The target was a DUF4269 domain-containing protein from Bacillota, and the sequence used may represent a single domain of it. Its binding site spanned strands bearing both charged and hydrophobic side chains, their adjoining loops and neighbouring helices.

Target sequence: MTYIWENVSCLINGNDKQKRAYNTLKKIKVFDILRKFNPILVGTIPINIDIENSDLDIICEVHDFGEFRVILSNHFKEMKDFKINFDEKEGNKNLVANFVYDEFIIEIFGQPLPTEKQNGYRHMIIEERLLKLGGEGFRREIMKLKKEGIKTEPAFTRCLNIEGNPYIKLLGLENFSDEKLLEMIHCSTKE

Starting minibinder, 63 residues: MKLSKEERKELRRLLYKQLMSSSSSMSYEEIDEAVLELVDEFIETEDELSEESVKKFVEKQFQ

The predicted pose of the binder on its target:
């Protein structure tokens, strides 16, 4: 069984915005339409650290971008502000579709990697682990920084007193034990 | 180590592969800046260029 279904289903028991996100995702049938691409909902809404106007981000494993573009267009081209962009940076291909439905900006991202190995998933998982270990106090510190305009990954590394590139350093924590992560959280919340 | 022009291009490709994500994470500009710094550090600290060595190098950045 996959995290994909549990992640989306957990929104039902979440806050009002998470419940509205679930209803939107269900209405547009995005997970059913994209099933062959192993879609995962990532970002801040699934782990309850979103700010006003946070997007719904869906990552996909895509090896045939022509097929992906056709499926996205066939199902979503009539959505408000629908846009597809294919890009290649240093030989690394991706395709992003954006549109608006209900109150949400929806982003669908495809790259040729299993979705559980994509950085969006990896960041969300370590962030969720840190939030569960650190509790409401830690969550409030993260949210305080995010409300001041700090992006998510930088907010986590600042709260943990980690120097260096936040997006890289945070990924380095994924192999740490819960005990080590707790130690890091405890030390950084000390005044 | 010393890298040829082609080897530096391959190193950039592999570093981008490790850092590329949905737009909700790093912007391309942020990735560009990170790659520049990581290329110099990789050349100073590593003794071979491979997908595995780049992956391990990125993983070590928190130690």
């Amino acid at each position: 069984m996959t995290y994909i279904w549990e992640n989306v289903s957990c929104l039902i028991n979440g806050n009002d915005k998470q419940k509205r996100a679930y209803n939107t995702l269900k209405k547009i049938k995005v997970f059913d339409i994209l099933r062959k691409f192993n879609p995962i909902l990532v970002g801040t809404i699934p782990i309850n650290i979103d700010i006003e106007n946070s997007d719904l981000d869906i990552i996909c494993e895509v090896h045939d971008f022509g097929e992906f573009r056709v499926i996205l267009s066939n199902h979503f081209k009539e959505m408000k502000d629908f846009k597809i962009n294919f890009d290649e940076k240093e030989g690394n291909k991706n395709l992003v579709a954006n549109f608006v439905y209900d109150e949400f900006i929806i982003e669908i991202f495809g790259q040729p990697l299993p979705t559980e190995k994509q950085n969006g998933y990896r960041h969300m998982i370590i962030e969720e682990r840190l939030l569960k270990l650190g509790g409401e106090g830690f969550r409030r510190e993260i949210m305080k920084l995010k409300k001041e305009g700090i992006k998510t990954e930088p907010a986590f590394t600042r709260c943990l007193n980690i120097e260096g590139n936040p997006y890289i350093k945070l990924l380095g924590l994924e192999n740490f034990s819960d005990e080590k992560l707790l130690e890091m959280i405890h030390c950084s919340t000390k005044e | 180590m010393k890298l040829s022009k082609e080897e530096r291009k391959e190193l950039r490709r592999l570093l981008y592969k490790q850092l590329m994500s949905s737009s909700s994470s790093m912007s391309y500009e942020e990735i560009d800046e990170a790659v520049l710094e990581l290329v110099d550090e990789f050349i100073e600290t590593e003794d071979e260029l491979s997908e595995e060595s780049v992956k391990k190098f990125v993983e070590k950045q928190f130690q």

All structures and binding outcomes described here were predicted by computation, and none came from an assay. In the starting model, the binder met the target through its first helix, the loop that followed (residues 20 to 26), the beginning of its second helix and the end of its third. Each mutant was made from, and compared with, the best design so far, called the template.

## Mutant 1: R12N+R13V+L38M

When R12N+R13V+L38M was introduced, predicted binding went down. In the template, binder Arg12 formed a salt bridge with target Glu90, binder Arg13 made a backbone hydrogen bond to target Asn92, and binder Leu38 grazed target Ile168. The mutant could not be placed reliably. Asparagine cannot form that salt bridge, but the loss could not be assigned to any one change.

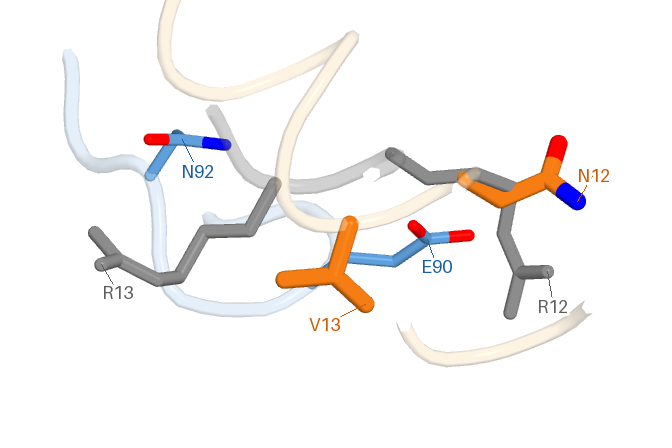
R13V and R12N near target Glu90 and Asn92, with old side chains in gray, new ones in orange and target residues in blue. The close-ups each come from a single predicted structure, whose polar contacts are dashed; the discussion ignores those that don't recur across predictions.

## Mutant 2: S25G

The S25G change seemed to help predicted binding. Binder Ser25 had hydrogen-bonded to target His123, whereas Gly25 only brushed target Tyr167. Since a bond was given up, the benefit may have come from the backbone, as glycine allows a loop to turn in ways other residues resist. This mutant became the template.

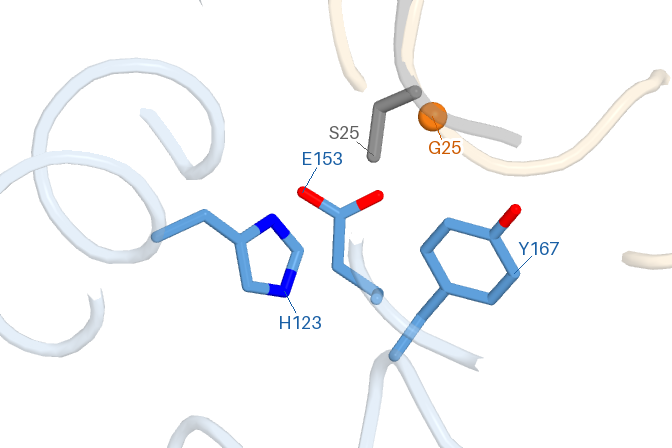
S25G with target His123, Glu153 and Tyr167.

## Mutant 3: E46N

Judged against the template, the E46N mutant's modelled hold was neither appreciably firmer nor looser. Neither side chain at this binder loop position made a lasting target contact. Elsewhere, binder Phe62 gained a backbone hydrogen bond to target Lys169 and stopped packing against target Leu171. The change was not kept.

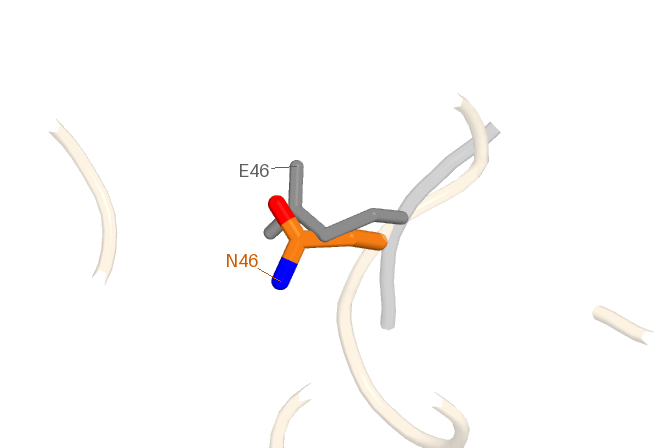
E46N, with no target residue near enough to be drawn.

## Mutant 4: S23F

Evaluation of S23F suggested much poorer binding. Ser23, in the binder's interface loop, had hydrogen-bonded to target Glu107, and the mutant had no dependable bound arrangement. Phenylalanine both removed the hydroxyl and added a large ring, which the loop may have been unable to accommodate against the target. The template was retained.

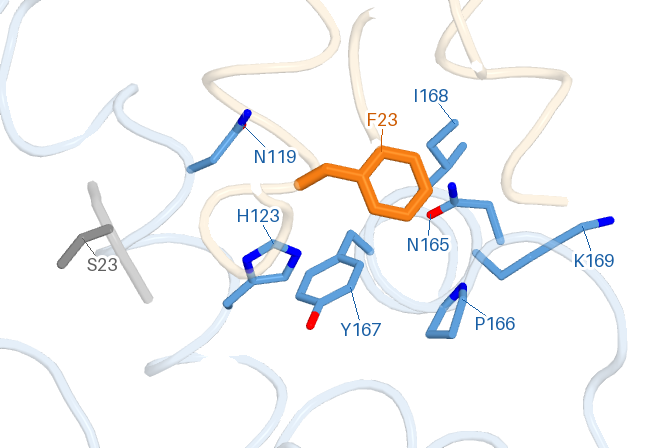
S23F laid onto the template's pose, with target Asn119, His123 and Asn165 to Lys169.

## Mutant 5: L19N

For L19N, the prediction was sharply reduced binding. Leu19, at the end of the binder's first helix, had rested against target Ile168, and no convincing complex emerged with asparagine. A polar amide is a poor partner for an aliphatic side chain, so the loss of a hydrophobic anchor was the likely cause.

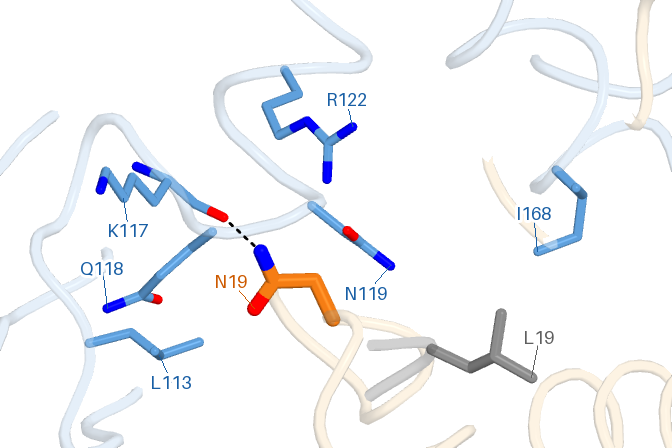
L19N with target Leu113, Lys117, Gln118, Asn119, Arg122 and Ile168.

## Mutant 6: M26F

When M26F was made, predicted binding fell steeply. Binder Met26 had lain against target Tyr167, but the mutant's position on the target was uncertain. As both side chains are hydrophobic, shape probably mattered: methionine can bend along an aromatic face where a rigid ring may not fit.

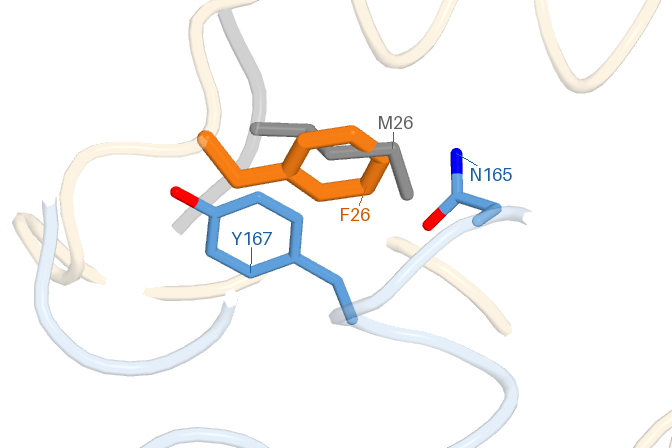
M26F with target Asn165 and Tyr167.

## Mutant 7: S22L

The S22L change seemed to hurt modelled binding badly. Ser22, in the binder loop, had sat against target Phe109. Leucine would ordinarily suit an aromatic neighbour, yet the mutant found no reliable placement, suggesting that there was room only for a small residue. Ser22 was retained.

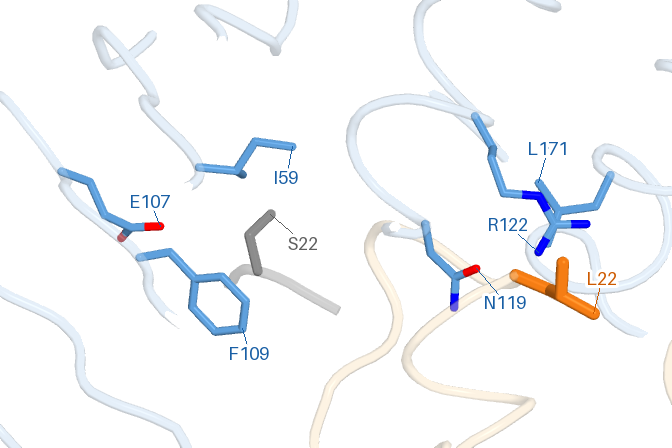
S22L laid onto the template's pose, with target Ile59, Glu107, Phe109, Asn119, Arg122 and Leu171.

## Mutant 8: R13H+S23P+Y28K

Judged against the template, R13H+S23P+Y28K had a firmer predicted hold. Binder His13 kept the backbone hydrogen bond that arginine had made to target Asn92, added a hydrogen bond to the backbone of target Glu90 and packed against Gly91. Binder Pro23 replaced serine's hydrogen bond to target Glu107 with packing across Val96, Glu107 and Phe109, its compact ring perhaps also steadying the loop.

In the second helix, binder Tyr28 had touched target Asp87 and Lys89 and hydrogen-bonded to Asn94. Lys28 kept only Asp87 as a partner, but now formed a salt bridge with it. Binder Tyr16 and Met20 also gained packing against target Asn92 and Gln111, respectively. The three changes could not be credited separately, and all passed into the new template.

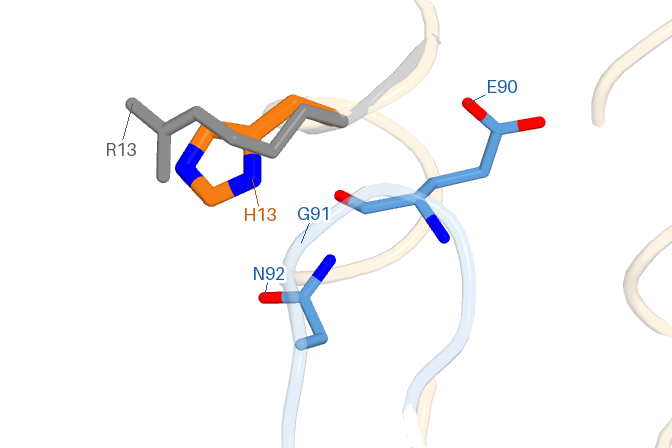
R13H with target Glu90, Gly91 and Asn92.

## Mutant 9: K5E

Evaluation of K5E suggested essentially unchanged binding. Position 5, early in the binder's first helix, had no persistent target contact as either lysine or glutamate, which probably explained why reversing its charge mattered so little. The change was not carried forward.

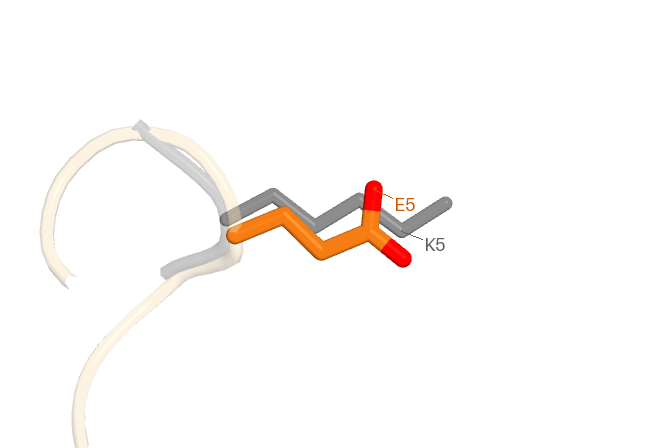
K5E, with no target residue within drawing range.

## Mutant 10: Q18L+P23E+E30K

For Q18L+P23E+E30K, the prediction was greatly weakened binding, and no trustworthy complex was obtained. In the template, binder Gln18 made a backbone hydrogen bond to target Asn119, binder Pro23 lay on target Val96, Glu107 and Phe109, and binder Glu30 had no stable partner. A glutamate at position 23 could have disturbed that packing and repelled Glu107, although the other two changes might equally have been responsible.

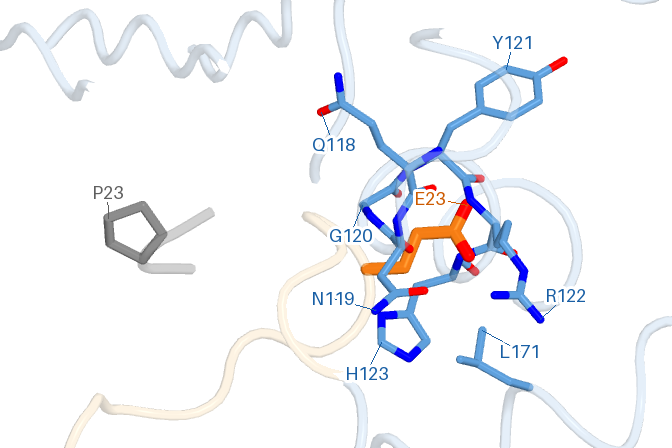
P23E laid onto the template's pose, with target Gln118 to His123 and Leu171.

## Mutant 11: Y16F

When Y16F was introduced, predicted binding dropped markedly. Tyr16, in the binder's first helix, had packed against target Lys89, Glu90 and Asn92, and the mutant could not be positioned with confidence. Only a hydroxyl was removed. That group may have suited these polar surroundings, but no hydrogen bond had been identified for it, so the contacts did not explain the size of the loss.

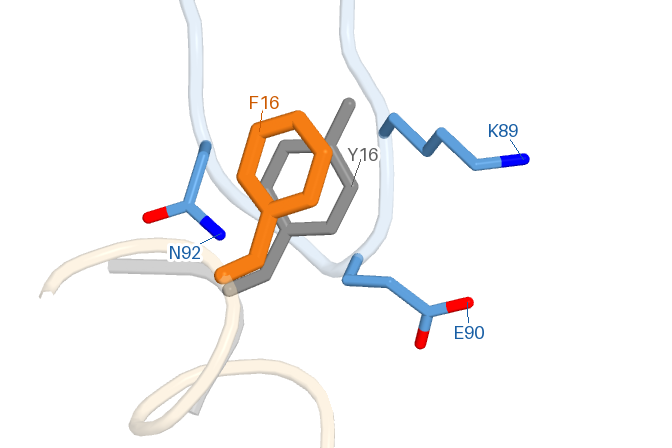
Y16F with target Lys89, Glu90 and Asn92.

## Mutant 12: F62R

The F62R change seemed to improve predicted binding. Phe62, near the end of the binder's third helix, had packed against target Ile168, Leu171 and Gly172. Arg62 kept the first two contacts, presumably through its aliphatic stem, but brought its positive charge close to that of target Arg122. Elsewhere, binder Glu30 gained a salt bridge with target Lys151. The local contacts did not account for the improvement, though that distant pairing may have contributed. This mutant became the template.

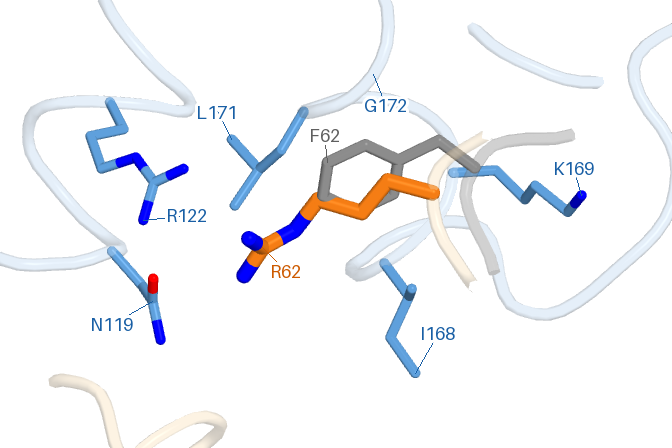
F62R with target Asn119, Arg122, Ile168, Lys169, Leu171 and Gly172.

## Mutant 13: S22G

Judged against the template, the S22G mutant's computed hold was about the same. Binder Ser22 had packed against target Phe109, which Gly22 scarcely reached. Taken with the leucine result, this suggested that avoiding bulk mattered more here than the contact itself. Serine was kept.

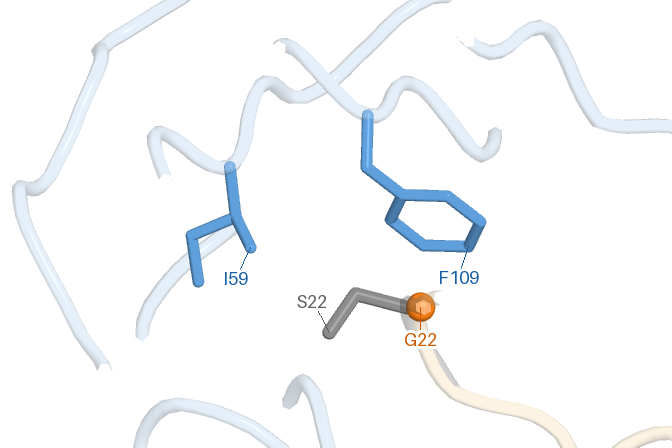
S22G with target Ile59 and Phe109.

## Mutant 14: S24K

Evaluation of S24K suggested no real shift in binding. Ser24, in the binder loop, had only skimmed target Asp57. Lys24 packed against target Asp55 and Asp57 and formed salt bridges with both and with Glu107. The cost of desolvating these charges and ordering a flexible side chain may have offset the new pairings. The change was not adopted.

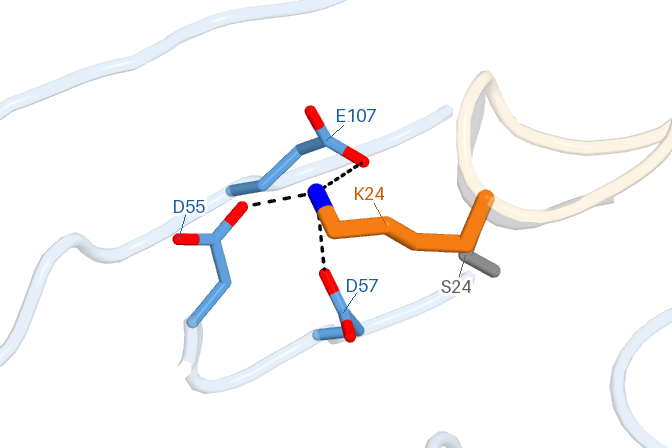
S24K with target Asp55, Asp57 and Glu107.

## Mutant 15: D32A

For D32A, the prediction was much weaker binding. Asp32, in the binder's second helix, had formed a salt bridge with target Lys89, whereas Ala32 had no consistent contact. Binder His13 also lost its packing against target Gly91, and binder Glu30 its salt bridge with target Lys151. Removing the polar side chain may thus have unsettled the wider interface.

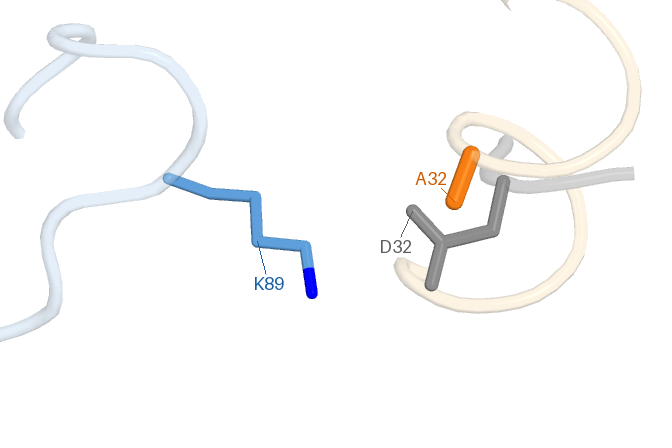
D32A with target Lys89.

## Mutant 16: H13N

When H13N was made, predicted binding went down. Binder Asn13 kept the backbone hydrogen bond to target Asn92 and touched Glu90, but lacked histidine's hydrogen bond to the Glu90 backbone and its packing against Gly91. Binder Arg12 also stopped packing against target Glu90, while binder Glu59 gained a salt bridge with target Arg122. The imidazole ring appeared to fit this target loop better than the smaller amide, and His13 stayed.

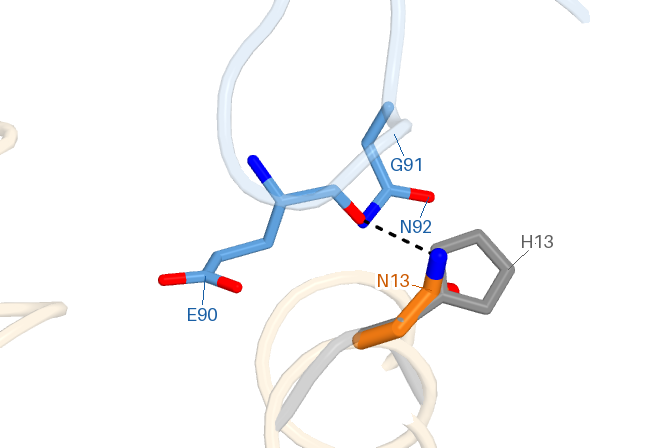
H13N with target Glu90, Gly91 and Asn92.

## Mutant 17: E59Q

The E59Q change seemed to do little to modelled binding. Neither glutamate nor glutamine at this position in the binder's third helix held a steady target contact. The pairing with target Arg122 seen in the previous mutant therefore did not appear to support the template, which was retained.

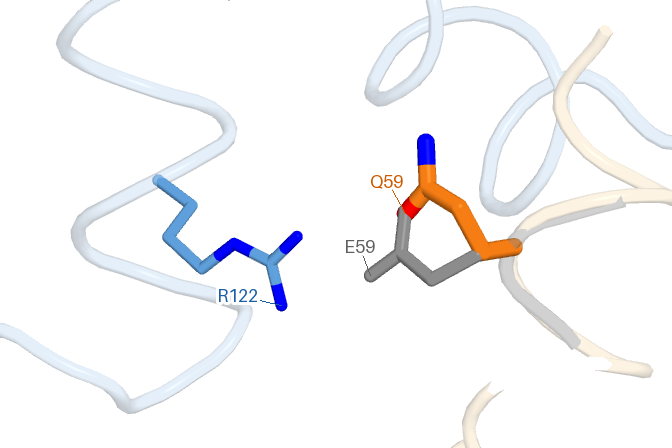
E59Q with target Arg122.

## Mutant 18: D32S

Judged against the template, the D32S mutant's predicted hold was roughly equal. Binder Ser32 gave up aspartate's salt bridge with target Lys89 and barely reached that residue. Binder Lys28 lost its packing against target Asp87, and binder Glu30 its salt bridge with target Lys151. The Lys89 and Lys151 salt bridges had also vanished with alanine, so their loss alone could not explain that mutant's steep decline. A small polar side chain may have been sufficient here, although the contacts did not show why. Asp32 was kept.

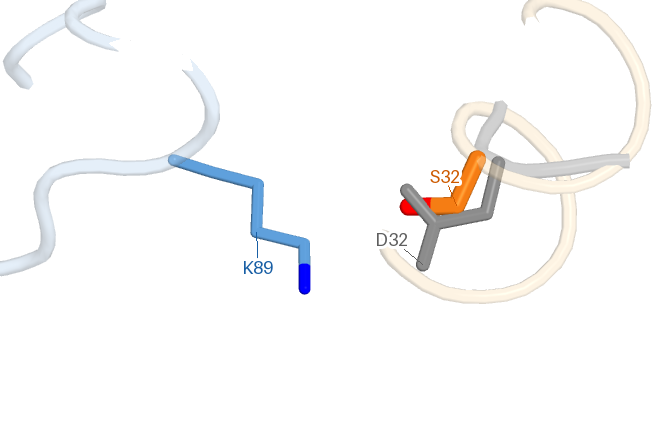
D32S with target Lys89.

## The final design and the target's preferences

The best design was mutant 12, which carried R13H+S23P+S25G+Y28K+F62R. It was predicted to bind far better than the starting design, with a confidently modelled interface in which binder Gly25 made a backbone hydrogen bond to target Lys151.

Final sequence: MKLSKEERKELRHLLYKQLMSSPSGMSKEEIDEAVLELVDEFIETEDELSEESVKKFVEKQRQ

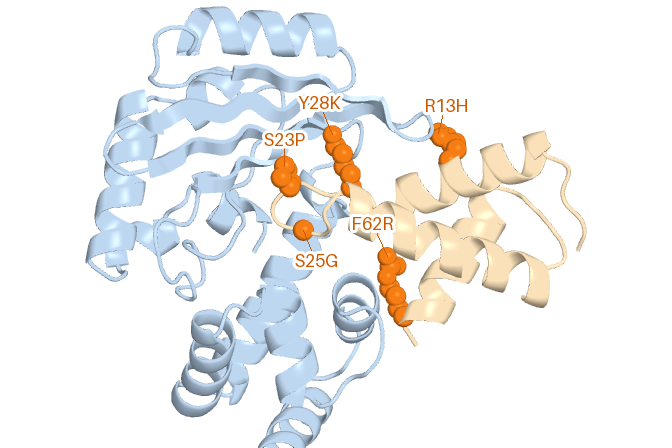
The final complex, with the target in pale blue, the binder in pale orange and side chains that differ from the start as orange spheres.

The predictions favored a binder whose first helix presented histidine at 13 and tyrosine at 16 to the target's Lys89 to Asn92 segment, and a hydrophobic leucine at 19 to target Ile168. In the binder loop they favored a small residue at 22 beside target Phe109, glycine at 25 and flexible methionine at 26 against target Tyr167. Proline at 23, lying across target Val96, Glu107 and Phe109, and lysine at 28, paired with target Asp87, were supported only as part of a combined change.

Around this core, the models favored aspartate or serine at binder position 32, facing target Lys89, and arginine over phenylalanine at 62, beside target Ile168 and Leu171. Binder Arg12 and Glu30 paired with target Glu90 and Lys151, although neither was tested alone. Added salt bridges at 24 and charge changes at 5, 46 and 59 brought no predicted gain. The substitutions to avoid, according to the predictions, were bulky side chains at 22 or 23, asparagine at 13 or 19, phenylalanine at 16 or 26, and alanine at 32.